A phenylalanine on an exposed strand, with acidic residues nearby, marked this site on the target, the ferredoxin component of the naphthalene 1,2-dioxygenase/salicylate 5-hydroxylase system from Pseudomonadota.

Target sequence: MSNWTDVAAEADLFEGAGIPVSPGGRDIALFAVEGEVFATDNLCTHGNARLCDGFVEGHEIECPFHQGRFDLRTGEATLPPCTQPIKVWPVKVEGGRVFLSLG

Starting minibinder, 91 residues: NKEVKKIKEVKEKLEKKKEMAKKLLEEVKKKSSGISEADVEMMIRYIKKKLILAKQSAKELALEYREKFLPQLSGEEAEIFEEEAEEVLSQ

Computed backbone of the complex, before any changes:
Amino acid sequence: MSNWTDVAAEADLFEGAGIPVSPGGRDIALFAVEGEVFATDNLCTHGNARLCDGFVEGHEIECPFHQGRFDLRTGEATLPPCTQPIKVWPVKVEGGRVFLSLG
Amino acid sequence: NKEVKKIKEVKEKLEKKKEMAKKLLEEVKKKSSGISEADVEMMIRYIKKKLILAKQSAKELALEYREKFLPQLSGEEAEIFEEEAEEVLSQ
């Protein structure tokens, strides 16, 4: 009984891409890495920066303002000044569409 | 010298992000035959925004490091630091 919400076309994503989506008014970032899609809250826990505007390297997303990092798979902060984890959301891709489980 | 290393690291990270932006643009080109022109333009705008923000962040760090560190340096170390900082600030 999962609530899966359609949030984007898979075609809008490419390796290293980051795009914002707003399901139910939540600000969420999608990232494509090694053929998988990851989803995090878009607002960096350190400051008022959107993670979709940063660069992906490996499975880490770098905040564009102060260059802290999070692991896209777990949400753990991996490089200061980011120290608090970012929320990650379950993702599935079906029929060319990206779905999130929002709860 | 630790201070010179810090400004060189700012420059090096910015150059890496410029290369990453080039790779992202190449990925959009690979996809362009399967997506609309509007989507391609949006993807390009996102990539350009990433680079603009990376340049701004690097410049802010370079200014901060120049204010904090340059007065503590002299001779060749100060000259190297100034050159590295100016390369970042000229982006």

That phenylalanine, target F55, lay against K17, M20 and A21 of the binder's first helix and K50 of its second. Each mutant was built on and compared with the reference, meaning the best design so far. All structures and binding effects here were computed, and it would take experiments to confirm them.

## Y46I

Binder Y46, in the second helix, rested on target I19. With Y46I, recognition of the target was predicted to improve, and the mutant became the reference. The isoleucine only grazed target G18 and I19, so no added contact explained the gain; a smaller side chain may simply have fitted more easily.

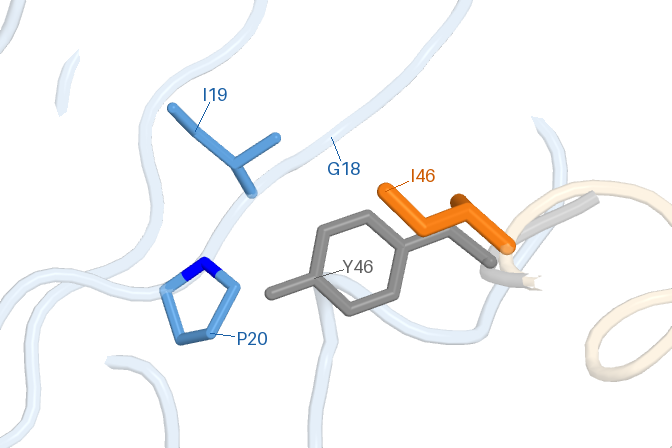
Y46I beside target G18, I19 and P20, with the old side chain in gray, the new one in orange and target residues in blue. Throughout, dashed lines are the polar contacts of just the one model drawn; the text counts only contacts that most of the models share.

## A21Y

Binder A21, in the first helix, touched target F55. In the A21Y variant, the modelled interaction was weakened. The tyrosine still met F55, but binder K50 lost its packing on target D53 and F55, and binder K49 its packing on D53. The added ring probably crowded this part of the interface.

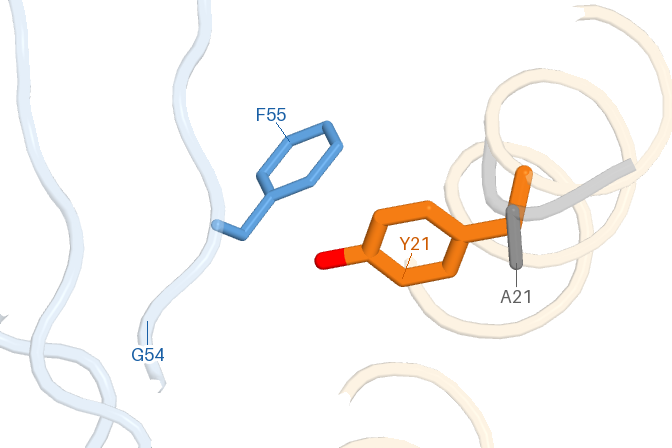
A21Y beside target G54 and F55.

## K13S/K17L

In the first helix, binder K13 brushed target Q67 and L79, while binder K17 lay on target F55 and formed a salt bridge with E62. Here K13S/K17L sharply lowered predicted binding. No reliable pose emerged. Leucine cannot offer E62 a polar partner, a plausible cause, although the two substitutions were not separated.

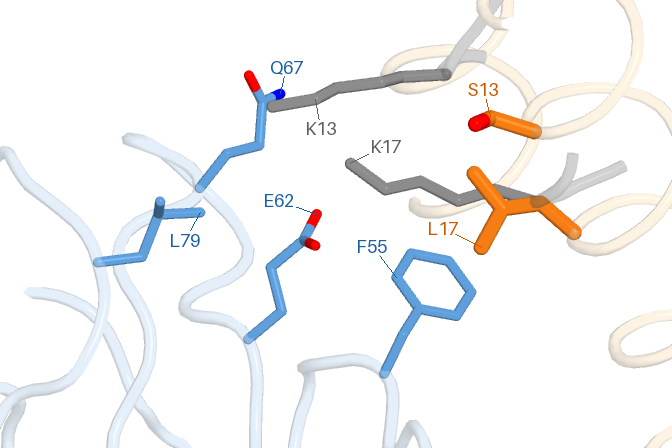
K13S/K17L with target F55, E62, Q67 and L79.

## K31L

Binder K31, in the loop between the helices, made only glancing contact with target L13 and F14. With K31L, recognition was expected to continue essentially unaltered, and the substitution was not kept. The leucine found no lasting partner on the target, suggesting a peripheral position.

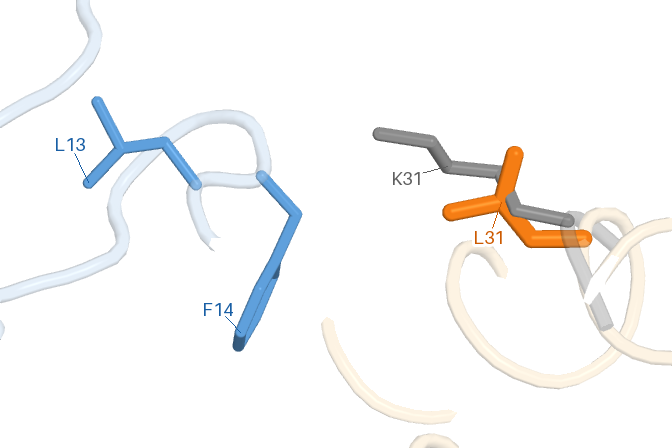
K31L near target L13 and F14.

## M20Y/K31A

Binder M20 sat against target F55, and binder K31 skimmed target L13 and F14. In the M20Y/K31A variant, the computed interaction was weakened. The tyrosine stayed on F55, while the alanine had no stable contact. Packing was lost between binder L24 and target F14 and between binder K50 and target D53, but K31L had shed both without penalty, so the contacts left the decline unexplained.

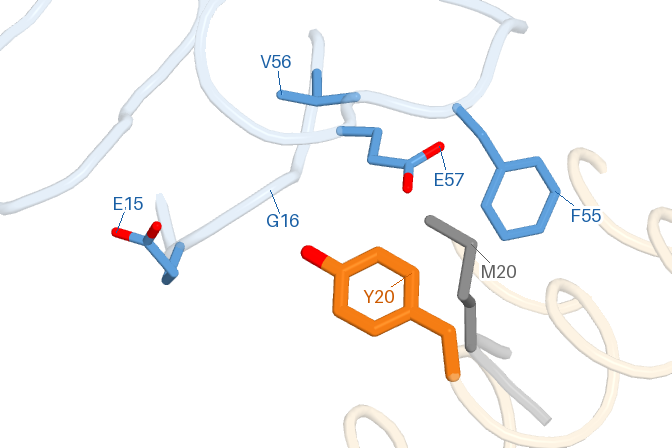
M20Y with target E15, G16, F55, V56 and E57.

## K17S/A21S

Binder K17 and A21 both touched target F55, and the lysine also paired with target E62. Here K17S/A21S greatly lowered predicted binding. The binder could not be placed with confidence. Two small polar side chains probably covered the aromatic ring poorly and fell short of E62, though neither could be blamed alone.

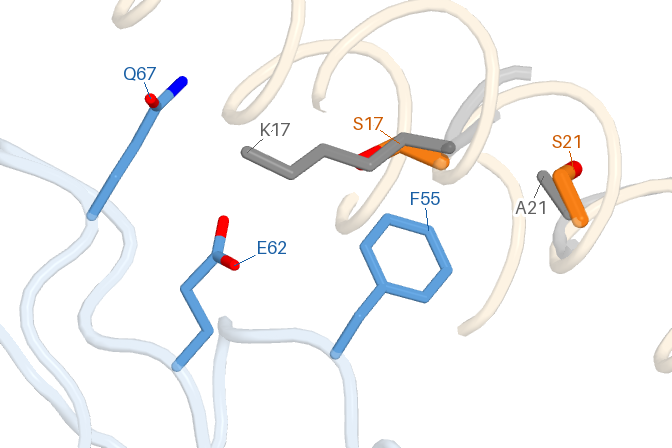
K17S/A21S with target F55, E62 and Q67.

## K50R

From the second helix, binder K50 hydrogen-bonded to the backbone of target C52 and G54 and lay against D53 and F55. With K50R, recognition was predicted to deteriorate severely. The model gave no dependable pose. Since the charge was conserved, the likely problem was shape: arginine's broad, flat tip may not have fitted where lysine's compact amine met the backbone.

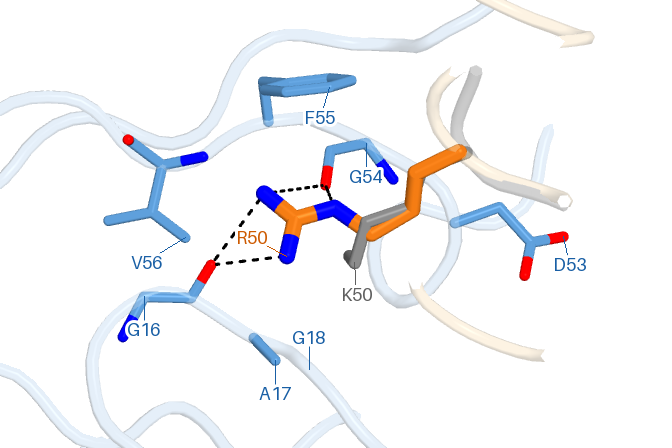
K50R among target G16, A17, G18, D53, G54, F55 and V56.

## K17H

Binder K17 spanned target F55 and E62, combining packing with a salt bridge. In the K17H variant, the modelled interaction was strengthened, and this became the reference. Histidine kept the F55 contact and hydrogen-bonded to E62, while binder K13 gained a salt bridge to that same glutamate. A polar ring may have suited the adjoining aromatic and acidic surfaces, leaving the charge pairing to K13.

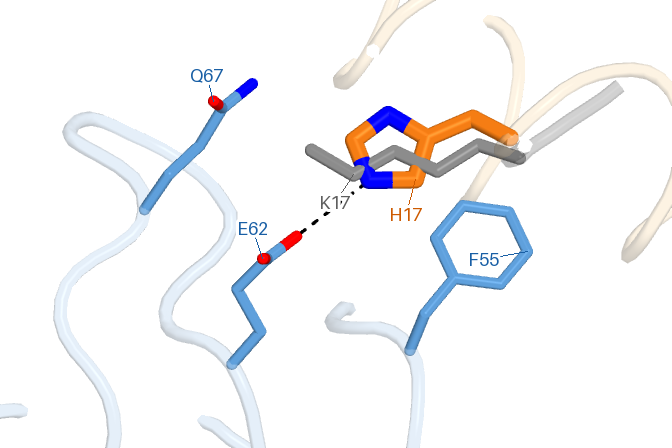
K17H with target F55, E62 and Q67.

## K50Q

In the new reference, binder K50 bonded to the backbone of target C52 and G54 and touched A17, D53 and F55. Here K50Q kept predicted binding steady, and the reference retained lysine. Glutamine hydrogen-bonded to the backbone of target G16 and G54 and still lay on F55. Reaching the backbone with a donor of suitable size apparently mattered more than carrying a charge.

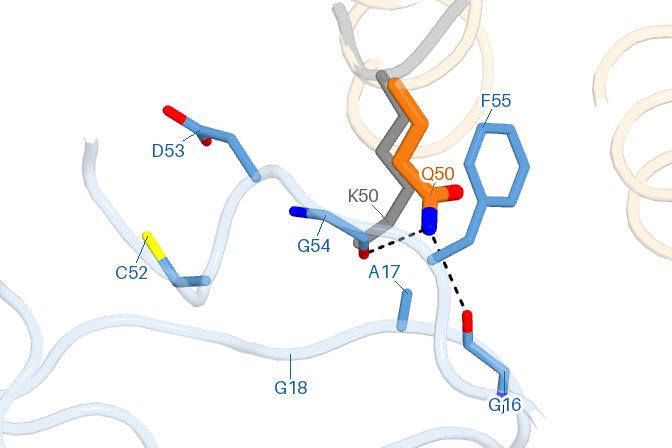
K50Q among target G16, A17, G18, C52, D53, G54 and F55.

## I35K/D39A

Binder I35, in the loop, had no persistent target contact, and binder D39, in the second helix, held its negative charge close to target D12. With I35K/D39A, recognition was predicted to improve, and both substitutions entered the reference.

The lysine hydrogen-bonded to the backbone of target A11 and L13 and leaned on F14. The alanine settled against target D12, which also gained hydrogen bonds from binder S36. Anchoring the loop and removing charge repulsion could both have helped; this mutant did not separate them.

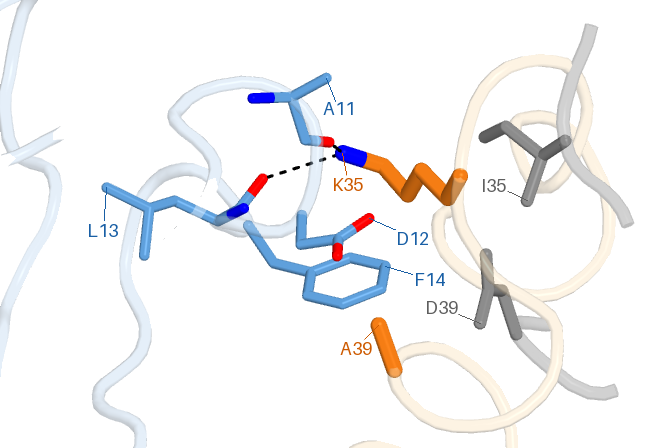
I35K/D39A with target A11, D12, L13 and F14.

## K35I/M43I

Binder K35 held the backbone of target A11 and L13 and touched F14, while binder M43, in the second helix, covered target F14 and A17. In the K35I/M43I variant, the computed interaction was weakened. I35 hardly reached the target, I43 kept only F14, and binder S36 lost its bonds to target D12. Loosening of the loop was a likely cause, though M43I may have contributed.

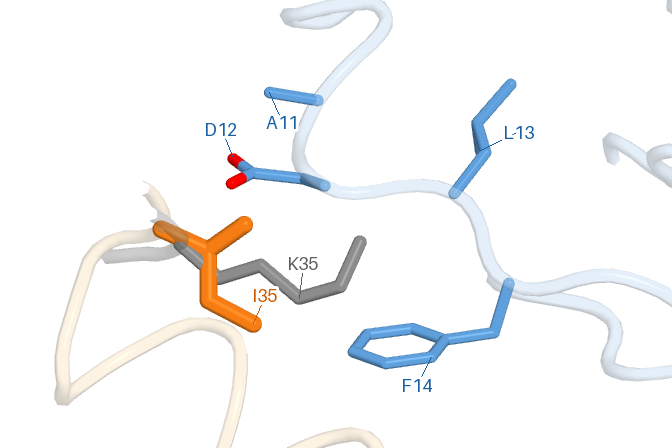
K35I with target A11, D12, L13 and F14.

## A21W

Binder A21 presented just a methyl group to target F55. Here A21W lowered predicted binding by a large margin. The binder shifted, the tryptophan made only faint contact with target G16, D53, G54 and F55, and the bonds from binder S36 to target D12 disappeared. Together with A21Y, this suggested that position 21 had no room for a large ring.

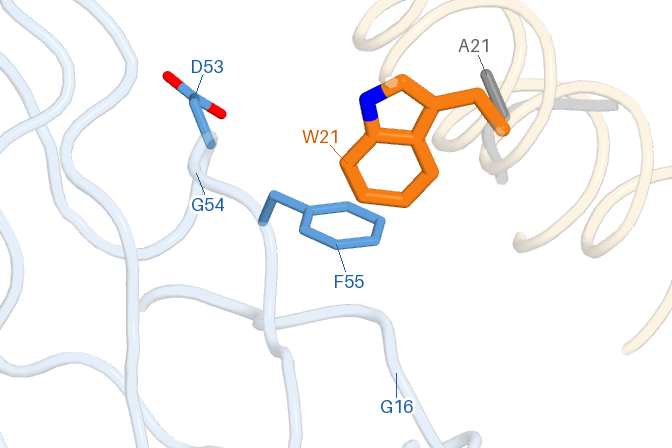
A21W near target G16, D53, G54 and F55.

## M43K/K50G

Binder M43 lay on target F14 and A17, and binder K50 bonded to the backbone of target C52 and G54 while touching D53 and F55. With M43K/K50G, recognition was expected to deteriorate markedly. K43 reached the backbone of target A11 and met D12 and F14, but G50 scarcely contacted the target, and binder K35 let go of target L13 and F14. Either the missing side chain at 50 or a second lysine intruding near K35 could have been responsible.

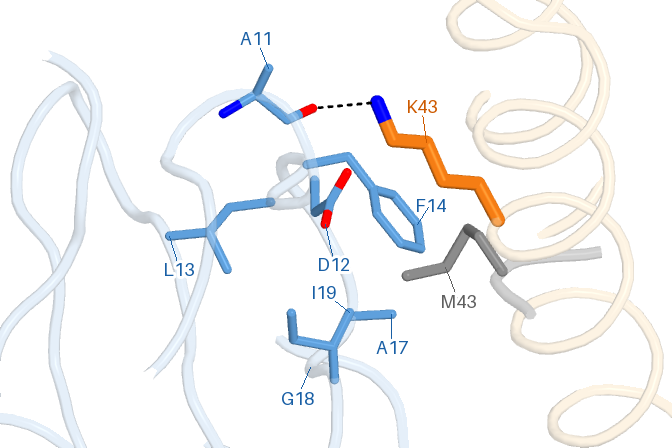
M43K with target A11, D12, L13, F14, A17, G18 and I19.

## H17Q

Binder H17 rested on target F55 and hydrogen-bonded to E62. In the H17Q variant, the modelled interaction was preserved, and histidine stayed in the reference. Glutamine reproduced both contacts, implying that an aromatic ring was dispensable if the side chain could both pack and hydrogen-bond.

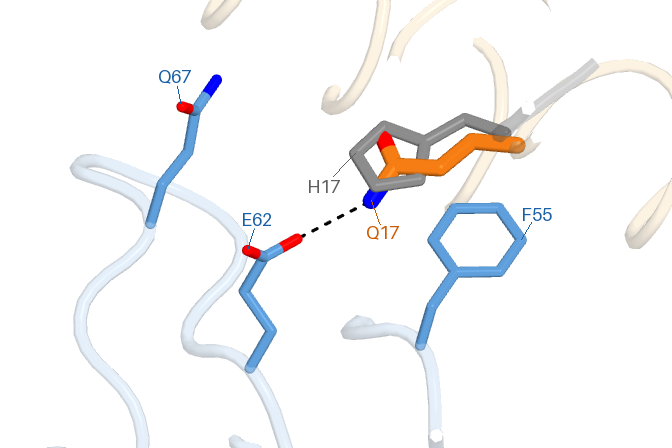
H17Q with target F55, E62 and Q67.

## A39M

Binder A39 sat directly against target D12. Here A39M steeply lowered predicted binding. Methionine still touched D12, but binder S36 lost its hydrogen bonds to that residue, and binder K35 its bond to the backbone of target L13. The longer side chain probably pushed the binder's loop away from the target.

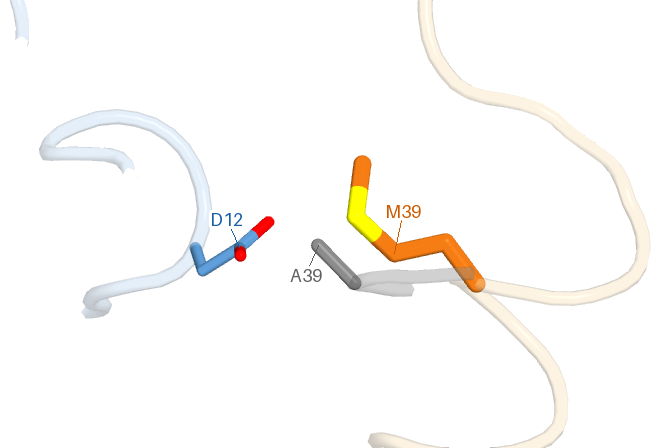
A39M beside target D12, with the old binder laid onto the new pose.

## K35M

Binder K35 bonded to the backbone of target A11 and L13 and lay along F14. With K35M, recognition was predicted to deteriorate. Methionine preserved the F14 packing but could not donate those hydrogen bonds, and binder S36 again lost its hold on target D12. As a single substitution of similar length, it pointed to the lysine's amine as an anchor for the loop.

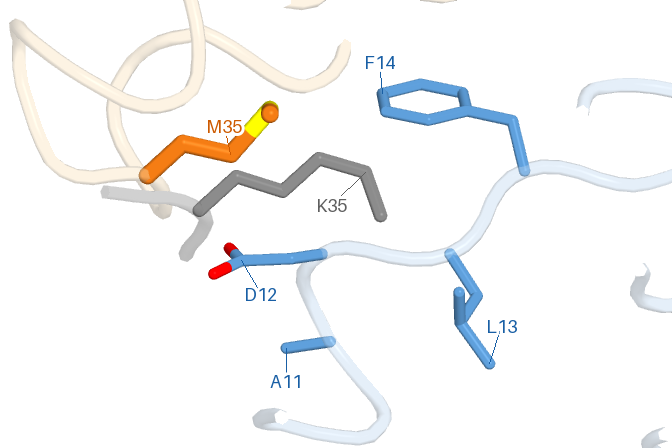
K35M with target A11, D12, L13 and F14.

## M20Y

Binder M20, in the first helix, contacted target F55. In the M20Y variant, the computed interaction was preserved, and the reference kept methionine. Tyrosine packed against target F55 and V56 and hydrogen-bonded to the backbone of G16 and V56, gains perhaps offset by binder A21 parting from F55. The earlier decline with M20Y/K31A may therefore have reflected K31A or the different reference.

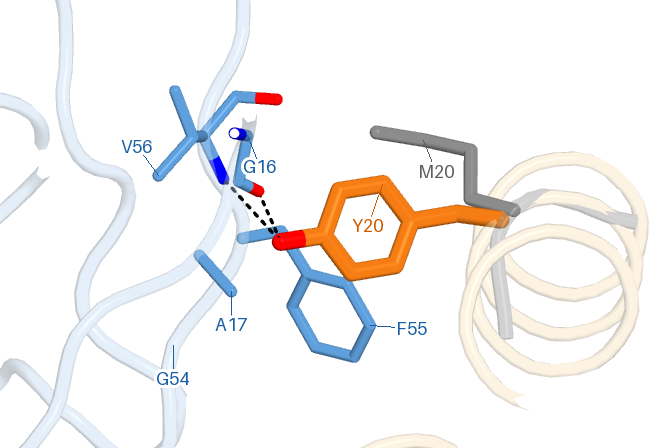
M20Y with target G16, A17, G54, F55 and V56.

## K49H

Binder K49, in the second helix, leaned on target D53. Here K49H kept predicted binding steady and was not carried forward. Histidine maintained the packing and added a hydrogen bond to D53, which may have been worth no more than lysine's attraction to the acid.

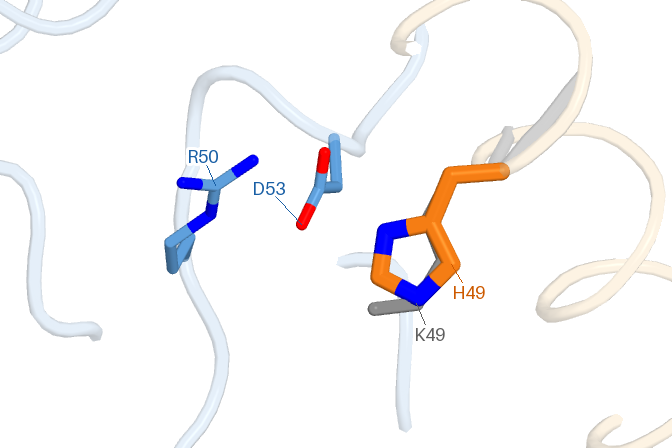
K49H with target R50 and D53.

## The best design

The best design carried K17H/I35K/D39A/Y46I. It was predicted to bind far better than the start, and its interface was modelled with confidence.

Final sequence: NKEVKKIKEVKEKLEKHKEMAKKLLEEVKKKSSGKSEAAVEMMIRIIKKKLILAKQSAKELALEYREKFLPQLSGEEAEIFEEEAEEVLSQ

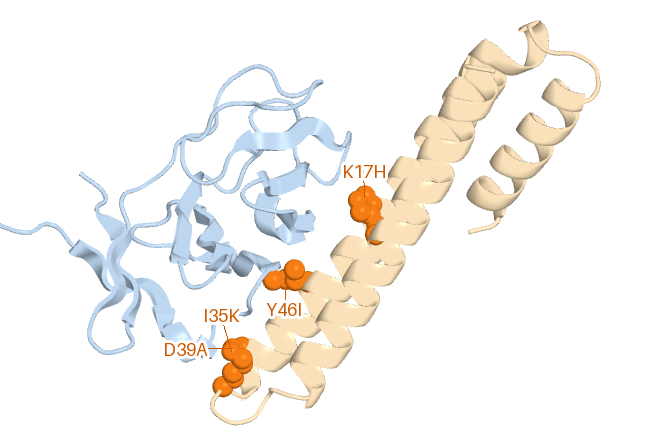
The whole final complex, with the target in pale blue, the binder in pale orange and side chains that differ from the start as orange spheres.

## What this target wants

Around target F55, the predictions favored a close fit: alanine at binder position 21, methionine or tyrosine at 20, and histidine or glutamine at 17 to cover the ring while bonding to target E62. Binder position 50 did best with a slender donor, lysine or glutamine, that reached the target backbone around G54.

Around target D12 and F14, they favored lysine at binder position 35 to hold the backbone, and alanine at 39, which appeared to leave room for binder S36 to engage D12. Methionine at binder position 43 supplied nonpolar packing, though it was never varied alone, and isoleucine was preferred to tyrosine at 46. Binder positions 31 and 49 tolerated leucine and histidine, respectively.

The predictions argued against large rings at binder position 21, methionine at 39, arginine at 50 and nonpolar residues at 35. Paired substitutions also cast doubt on leucine or serine at 17, an acid at 39 and glycine at 50. Overall, they favored side chains that packed on the target's F14 or F55 and hydrogen-bonded beside it, with small residues where the two proteins came closest.